# Designing a nanobody against a YokE-like PH domain

The surface this nanobody covers combines a stretch of beta strand with neighbouring helices, mixing hydrophobic side chains with arginine and lysine. It belongs to the YokE-like PH domain-containing protein of Acidihalobacter aeolianus.

Target sequence: MAKQSGDDRFLTRRELKHLPELLLDDEQVISFASGIMDGNSWLIALTDMRIIFINKKFLWGMEFTSINLNQINAITGRTGIVMGAIAIEDGASTRTIKNVLKRCVNPFVQSANQALFALRQPRGA

Starting nanobody, 124 residues: EVQLVESGGGLVQPGGSLRLSCAASGRIFINNAMGWYRQAPGKGRELVAGINTNINEIGYADSVKGRFTISRDNAKNTLYLQMNSLRPEDTAVYYCAFDNFGLDIYDEDDYEYWGQGTLVTVSS

Predicted structure:
């Protein structure tokens, strides 16, 4: 993850120091994965409320978007020999992050599915 | 902002044991990386042991395998290092290291936060 390119060195970490500023007061970050989507480097952060997509551009050009967990229909992972992919399906589209390190795919997908399950537990469940 | 509080260092005879503790507080993600590094006089800082809970990885330096055990109390965000069969070459300042993103426990530059260090002296 950290060795995908020289562009990920200090700039990515400086931009990610601002991630807590985007979180709601009681929002908890659970897991991370990194890969390529639409030709760009993205970091995806799983929280107990949503998945946040963070585009790893230059410091002043970093882009954020998110999908609330309650709007996610499916999260699936695929692994090859060294790399894998994570696909996130909402009602409108599927976002696929490719070139994810193999060892990161299953932990992220499992944590995401656990978070989806926990979110959909009603009080009487 | 993450703060690290280390304890447990001291003077011990060769063959003895010490247990280091590091309590982390602040804006801490559920999964993260923590590690112990050490720096002996005149040497660079080196990894002793690390834990990455994002991918369930634990690593040790070859020089401490079988003698040191890293562990973590996730509820307290506290990292431990049990050091047994201590040798004079284990004498160093031991540093706790922490990173919320937890990508590579073996890369010193991946850790954003560091404790002030606790001195371990192994001597007669």
């Amino acid at each position: 993850m950290a060795k995908q390119s020289g562009d990920d060195r200090f700039l990515t970490r400086r931009e990610l120091k601002h991630l807590p500023e985007l979180l709601l007061d009681d929002e908890q970050v659970i897991s991370f994965a990194s890969g390529i989507m639409d030709g760009n480097s993205w970091l995806i952060a799983l929280t107990d409320m949503r998945i946040i997509f963070i585009n790893k551009k230059f410091l002043w050009g970093m882009e954020f978007t998110s999908i609330n967990l309650n709007q996610i229909n499916a999260i699936t992972g695929r692994t090859g020999i060294v790399m894998g992919a994570i696909a996130i399906e909402d009602g409108a589209s599927t976002r696929t992050i490719k070139n994810v390190l193999k060892r990161c795919v299953n932990p992220f997908v499992q944590s995401a599915n656990q978070a989806l399950f926990a979110l959909r537990q009603p009080r009487g469940a | 902002e993450v703060q690290l509080v280390e304890s447990g260092g001291g003077l011990v005879q060769p063959g003895g044991s010490l247990r280091l503790s590091c309590a982390a507080s602040g804006r801490i993600f559920i999964n993260n990386a923590m590690g112990w590094y050490r720096q002996a006089p005149g040497k660079g800082r080196e990894l002793v042991a690390g834990i990455n809970t994002n991918i369930n990885e634990i690593g040790y330096a070859d020089s401490v395998k079988g003698r040191f055990t890293i562990s973590r109390d996730n509820a307290k965000n506290t990292l431990y290092l049990q050091m047994n069969s201590l040798r004079p070459e284990d004498t160093a300042v031991y540093y706790c290291a922490f990173d919320n993103f937890g990508l590579d426990i073996y890369d010193e530059d991946d850790y954003e936060y560091w404790g002030q260090g606790t001195l371990v002296t192994v001597s007669s």

Residues are numbered sequentially along each chain, without an antibody numbering scheme. All structures and binding outcomes here are computed predictions, not measurements. Each trial makes mutations in the binder and compares the variant with the running best, initially the starting design.

## CDR1, CDR2 and the strand region

Trial 1. Binder F29 rests against target L19, V29 and F32. What does F29L do?

Result: The variant is a poorer predicted binder and is dropped. It has no reliable pose to inspect, but leucine may fill this hydrophobic patch less well than a broad ring.

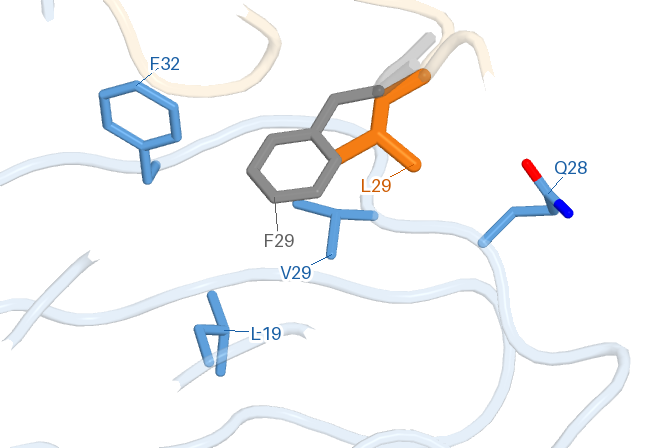
F29L near target L19, Q28, V29 and F32, with the old side chain gray, the new one orange and target residues blue. Each close-up shows one of several predicted models, with close polar atoms joined by dashes; a bond that most other predictions lack is treated as absent in the text.

Trial 2. Binder I30 touches target Q28, V29 and I30, and its backbone hydrogen-bonds to that of V29. Binder I55 lies against target R103 and C104. How do I30V and I55Q fare together?

Result: They give a poorer predicted binder, so the starting design stays. The placement is uncertain. Shortening one side chain and making the other polar could each cost hydrophobic contact.

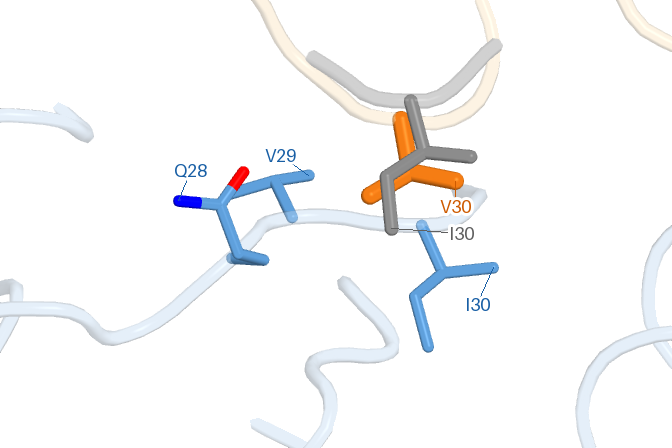
I30V beside target Q28, V29 and I30.

## CDR3 and the hydrophobic patch

Trial 3. Binder F101 sits against target L16, L19 and F32. What follows from adding a hydroxyl with F101Y?

Result: This is a better predicted binder and becomes the running best. Y101 keeps contact with target L16 and F32, though not L19, and hydrogen-bonds to the L16 backbone. Binder R27 leaves target L23. The hydroxyl may help in this pose by reaching a polar group beside the hydrophobic patch.

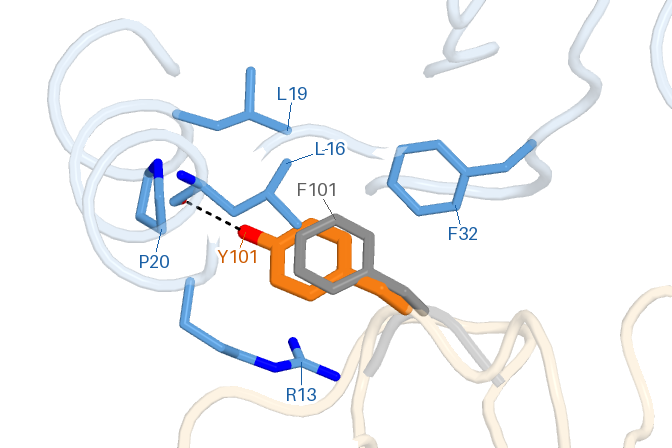
F101Y among target R13, L16, L19, P20 and F32.

Trial 4. Binder L103 has no stable target contact in the running best. Does its isomer, introduced by L103I, behave differently?

Result: The variant is a poorer predicted binder, and leucine stays. I103 only grazes target R103, while binder R27 and N31 gain contact with target L23 and I30, respectively. These contacts do not explain the decline.

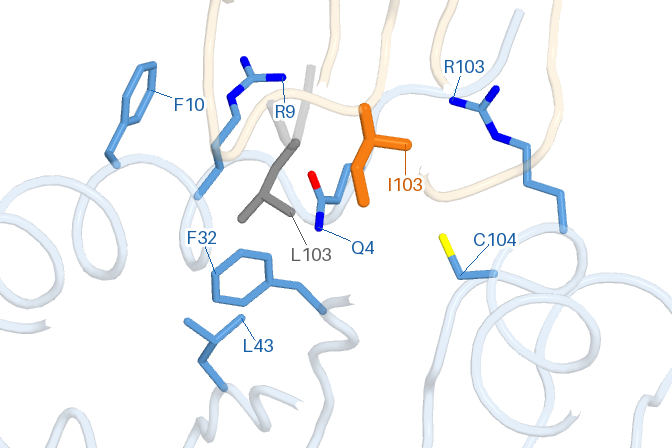
L103I with nearby target residues including F10, F32, L43 and R103.

Trial 5. Binder Y101 contacts target L16 and F32 and bonds to the L16 backbone. What is the effect of Y101L?

Result: Leucine makes a poorer predicted binder and is not kept. It touches target T12, L16 and F32 without the hydrogen bond. Binder N31 gains packing against target I30, and binder D110 a salt bridge to target R9. The lost bond or leucine's particular shape may outweigh these additions.

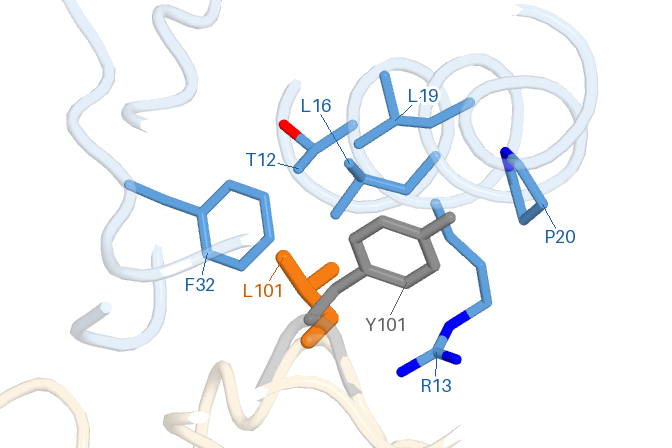
Y101L among target T12, L16, L19 and F32.

Trial 6. Binder F29 now contacts target V29 and F32, while binder L103 has no regular partner. What happens with F29M and L103Y?

Result: The pair yields a far poorer predicted binder and is discarded. No dependable pose emerges. As in trial 1, removing the ring at position 29 may be costly, but the tyrosine could also contribute.

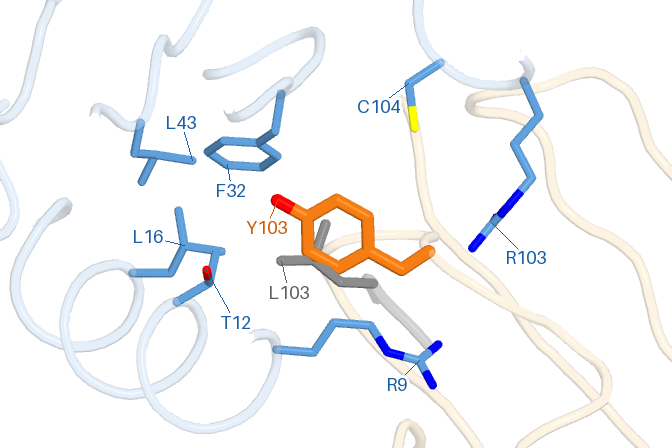
L103Y with target residues including R9, L16, F32 and C104.

## The binder loops and the charged helices

Trial 7. In CDR3, Y106 makes no lasting target contact, and D110 has a backbone hydrogen bond to target R13. How does the design respond to Y106P and D110A?

Result: It is about as good a predicted binder as before, and the running best is unchanged. P106 stays clear of the target, and A110 keeps the bond, which plausibly needs no acidic side chain. Binder R27 gains contact with target P20, and binder L103 with target F32 and A33.

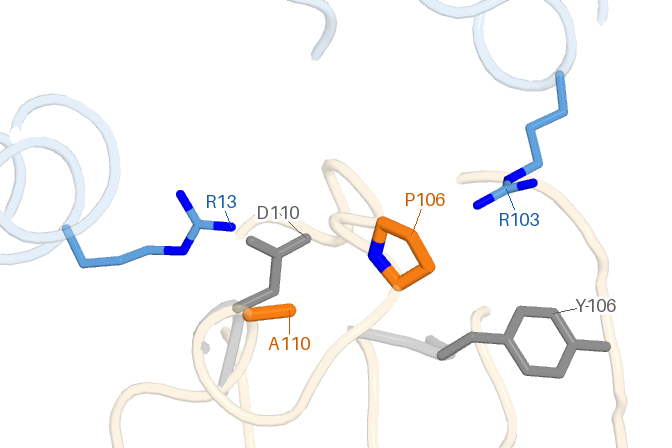
D110A and Y106P with target R13 and R103, the old binder overlaid on the new pose.

Trial 8. Binder D99, in CDR3, forms a salt bridge with target R13. What does D99E, with the same charge on a longer side chain, do?

Result: A poorer predicted binder results, so D99 remains. E99 loses the salt bridge and scarcely reaches target R13, although binder N31 gains packing against target I30. The extra methylene probably puts the charge out of position.

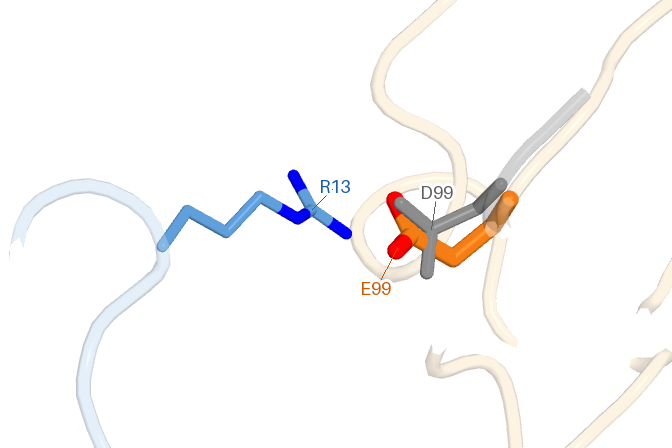
D99E beside target R13.

Trial 9. Binder L103 still lacks a stable contact, and binder D110 has its backbone bond to target R13. What comes of L103Y with D110E?

Result: The variant is a poorer predicted binder and is set aside. Y103 lies against target D7 and C104 and hydrogen-bonds to the target F32 backbone, while E110 retains the bond to R13. Binder R27 and N31 add packing against target P20 and I30. The added contacts leave the outcome unexplained, and neither mutation can be singled out.

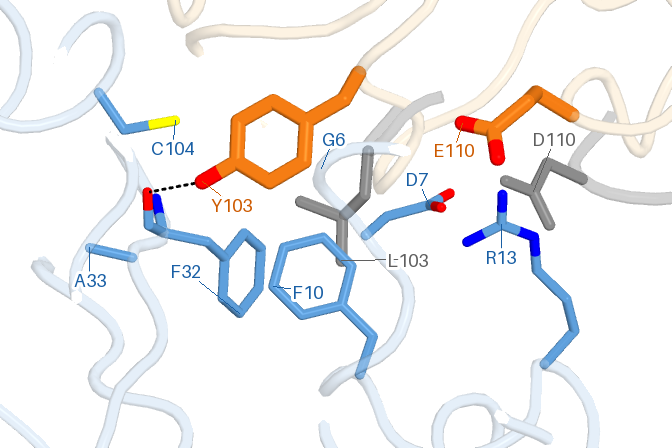
L103Y and D110E near target D7, R13, F32 and C104.

Trial 10. Binder E57, in CDR2, forms a salt bridge with target R103, and binder Y101 engages target L16 and F32. How do E57G and Y101M fare?

Result: Together they make a far poorer predicted binder, and neither is kept. The complex has no trustworthy pose. Glycine removes a charge partner and methionine cannot offer tyrosine's hydroxyl, so either or both may be responsible.

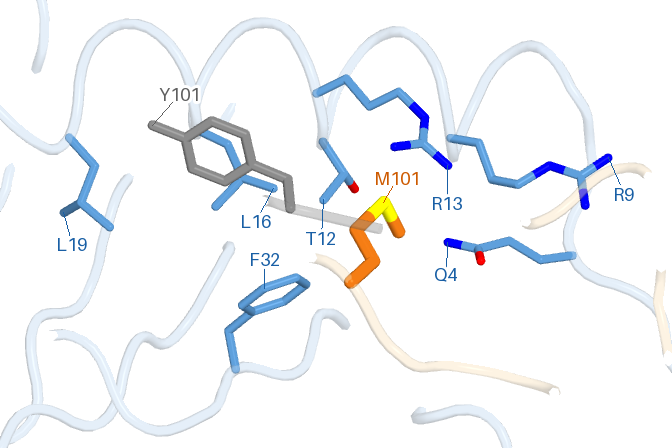
Y101M with target residues including T12, R13, L16 and F32.

## CDR1 and CDR3 around target F32 and R13

Trial 11. Binder F29 touches target V29 and F32. Binder D107, in CDR3, lies against target K3 and forms a salt bridge with it. What do F29Y and D107H do?

Result: The variant is a far better predicted binder and takes over as the running best. Y29 reaches target L19 as well as V29 and F32, and H107 stays against target K3 without the salt bridge. New packing joins binder R27 to target P20, binder E57 to target R103, and binder L103 to target F32. Tyrosine may cover the hydrophobic patch more fully, but the gain belongs to the pair of mutations.

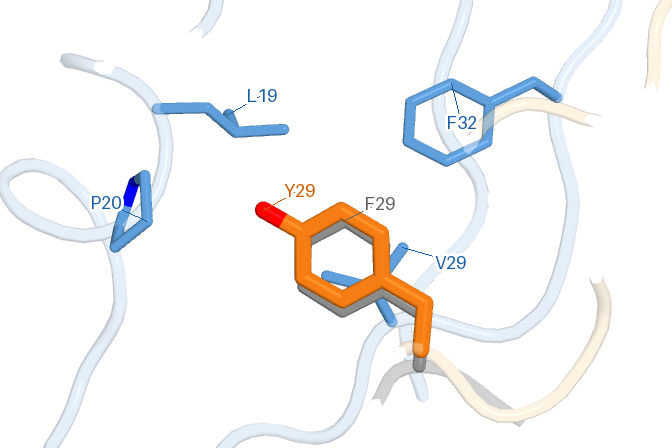
F29Y among target L19, P20, V29 and F32.

Trial 12. Binder D99 pairs with the charge of target R13. Binder Y101 rests on target L16 and F32, now without its hydrogen bond. What is the effect of D99E with Y101P?

Result: This far poorer predicted binder is rejected, and its position on the target is unresolved. D99E is unfavorable alone in trial 8, and proline may add to the cost by constraining the CDR3 backbone.

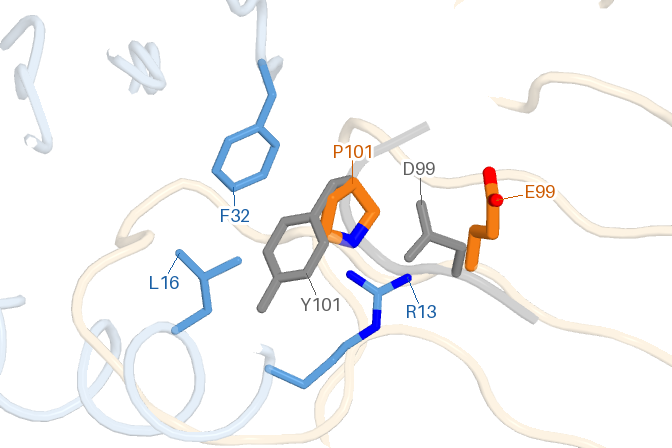
Y101P and D99E near target R13, L16 and F32, the variant overlaid on the earlier design's pose.

Trial 13. Binder L103 now nestles against target F10, F32 and A33. Binder E112 lies along target R13 and forms salt bridges with it and K17. What happens with L103V and E112S?

Result: The design is a far poorer predicted binder, so the running best stands. The pose shifts: V103 meets target C104 and has a backbone hydrogen bond to target R103, while S112 only brushes target R13. Binder N54 loses its bonds to target S31 and F32, and binder E57 its packing against target R103, though binder I30 regains target Q28. Lost charge pairing, a shorter hydrophobic side chain or both may let the nanobody slip.

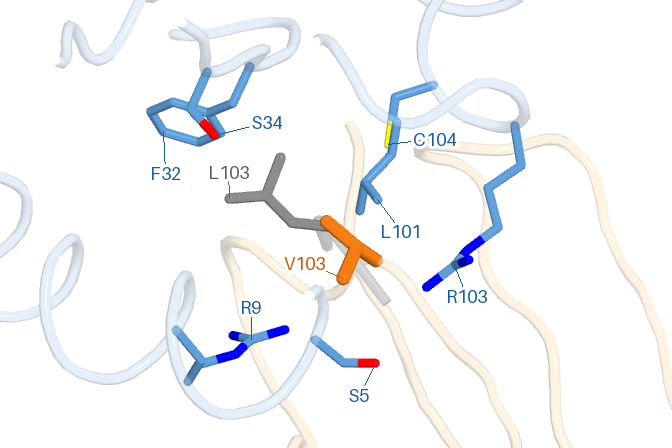
L103V with target residues including F32, S34, R103 and C104.

Trial 14. Binder D104 forms a salt bridge with target R103. Does lengthening it with D104E matter?

Result: The variant is a comparable predicted binder and is not adopted. E104 makes only glancing contact with target L101 and R103. This salt bridge seems to contribute little, perhaps because binder E57 also pairs with that arginine.

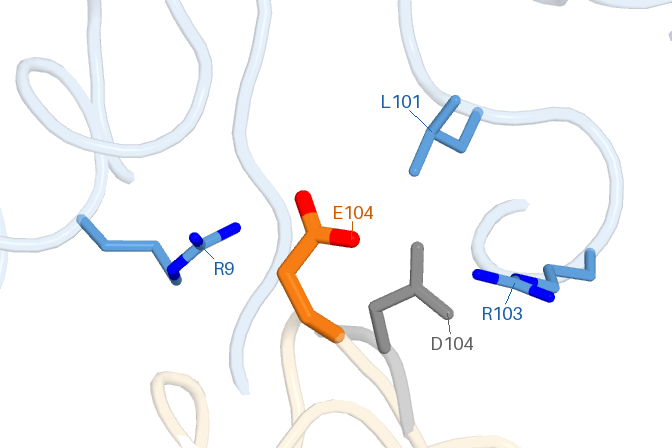
D104E near target R9, L101 and R103.

Trial 15. Binder Y101 lies on target L16 and F32. What does the much smaller side chain of Y101V do?

Result: Valine gives neither a better nor a poorer predicted binder to any clear degree, and tyrosine stays. V101 touches the same target residues. Binder D109 gains a backbone hydrogen bond to target R13, and binder E112 loses its salt bridge to target K17. In this background, hydrophobic contact appears sufficient without a ring. Leucine's different outcome in trial 5 may reflect its shape or the earlier background.

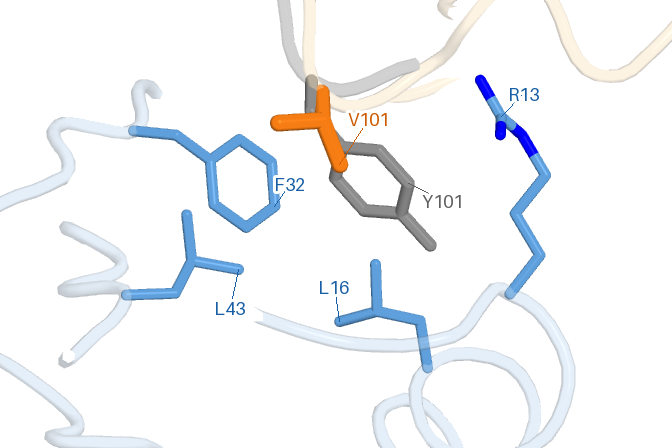
Y101V among target R13, L16, F32 and L43.

## From the helices to the strand backbone

Trial 16. Binder R27, in CDR1, leans on target P20, and binder D110 has a backbone hydrogen bond to target R13. How do R27I and D110A fare?

Result: They produce a better predicted binder, which becomes the running best. I27 has no stable target contact, and A110 hardly touches target R13, whose backbone hydrogen bond with CDR3 now involves binder D109. Binder Y29 loses target L19, and binder I30 loses its packing and backbone bond with target V29. The contacts do not account for the gain. D110A also appears in the neutral trial 7, which hints at a role for R27I, but the partner mutation and background differ.

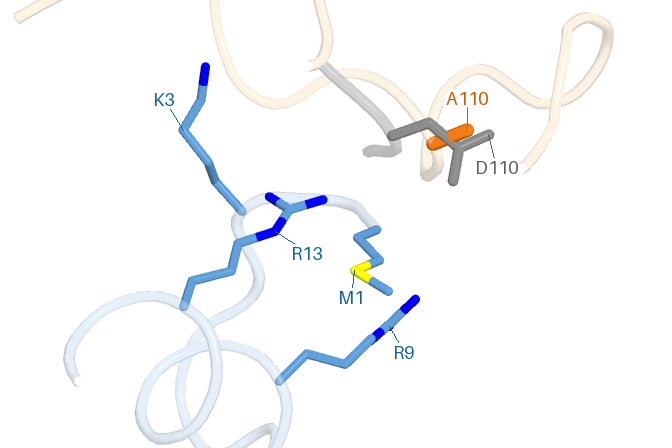
D110A with target M1, K3, R9 and R13.

Trial 17. Binder N54, in CDR2, hydrogen-bonds to target S31 and the backbone of target F32. What follows from N54H?

Result: Histidine makes a far poorer predicted binder, and N54 is retained. No convincing pose is found. Asparagine's compact amide probably meets the strand with a geometry that the bulkier ring cannot reproduce.

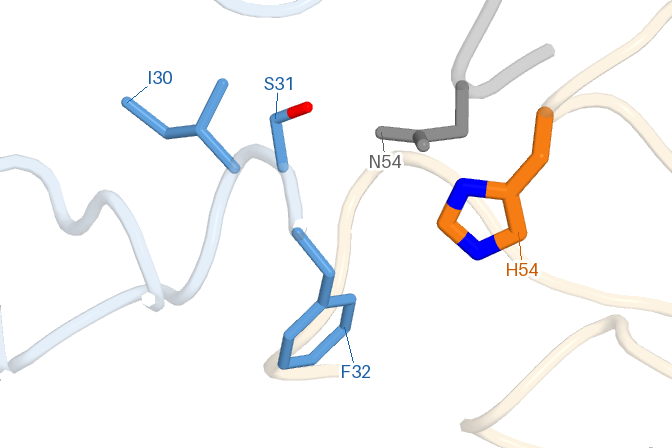
N54H beside target I30, S31 and F32.

## The whole interface

The overall best is the design from trial 16, carrying R27I, F29Y, F101Y, D107H and D110A. It is a far better predicted binder than the start, with a confidently modelled interface.

Final sequence: EVQLVESGGGLVQPGGSLRLSCAASGIIYINNAMGWYRQAPGKGRELVAGINTNINEIGYADSVKGRFTISRDNAKNTLYLQMNSLRPEDTAVYYCAFDNYGLDIYHEDAYEYWGQGTLVTVSS

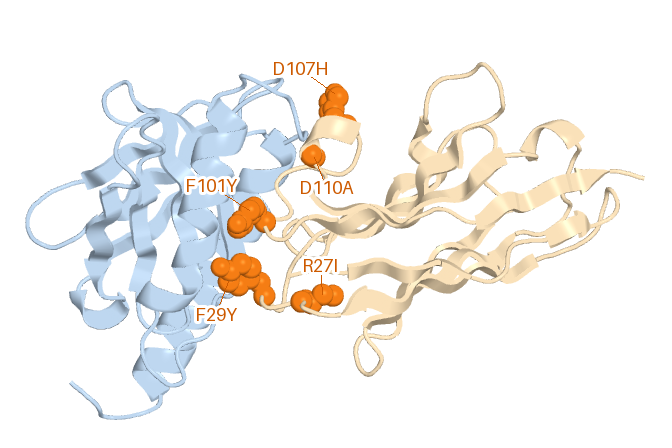
The final complex, with the target pale blue, the binder pale orange and side chains that differ from the start shown as orange spheres.

The predictions favor hydrophobic cover around target F32, supplied by binder positions 29, 101 and 103. Position 29 appears to need an aromatic ring and does best as tyrosine, tested only alongside D107H. Position 101 needs to meet target L16 and F32: tyrosine outperforms phenylalanine and leucine, although valine matches it in a later background. At 103, leucine ends up against target F32, A33, S34 and L43, and every variant replacing it fares worse.

Along the strand, the favored design uses small amides, with binder N31 bonding to the target I30 backbone and binder N54 to target S31 and F32. Of these, only N54 is tested. On the helices, binder I55 covers target R103, C104 and P107, and binder E57 and Y106 also meet R103. Binder D109 and E112 contact target R13, and framework E1 pairs with target K17. Acidic side chains thus seem to suit the basic helices, although the best design does without them at 107 and 110.

The predictions argue against F29L, L103I, D99E and especially N54H, each unfavorable alone. Paired mutations also suggest caution about removing the acids at 57 and 112 or placing proline at 101. Neither a conservative substitution nor extra contact guarantees a better predicted binder on this surface.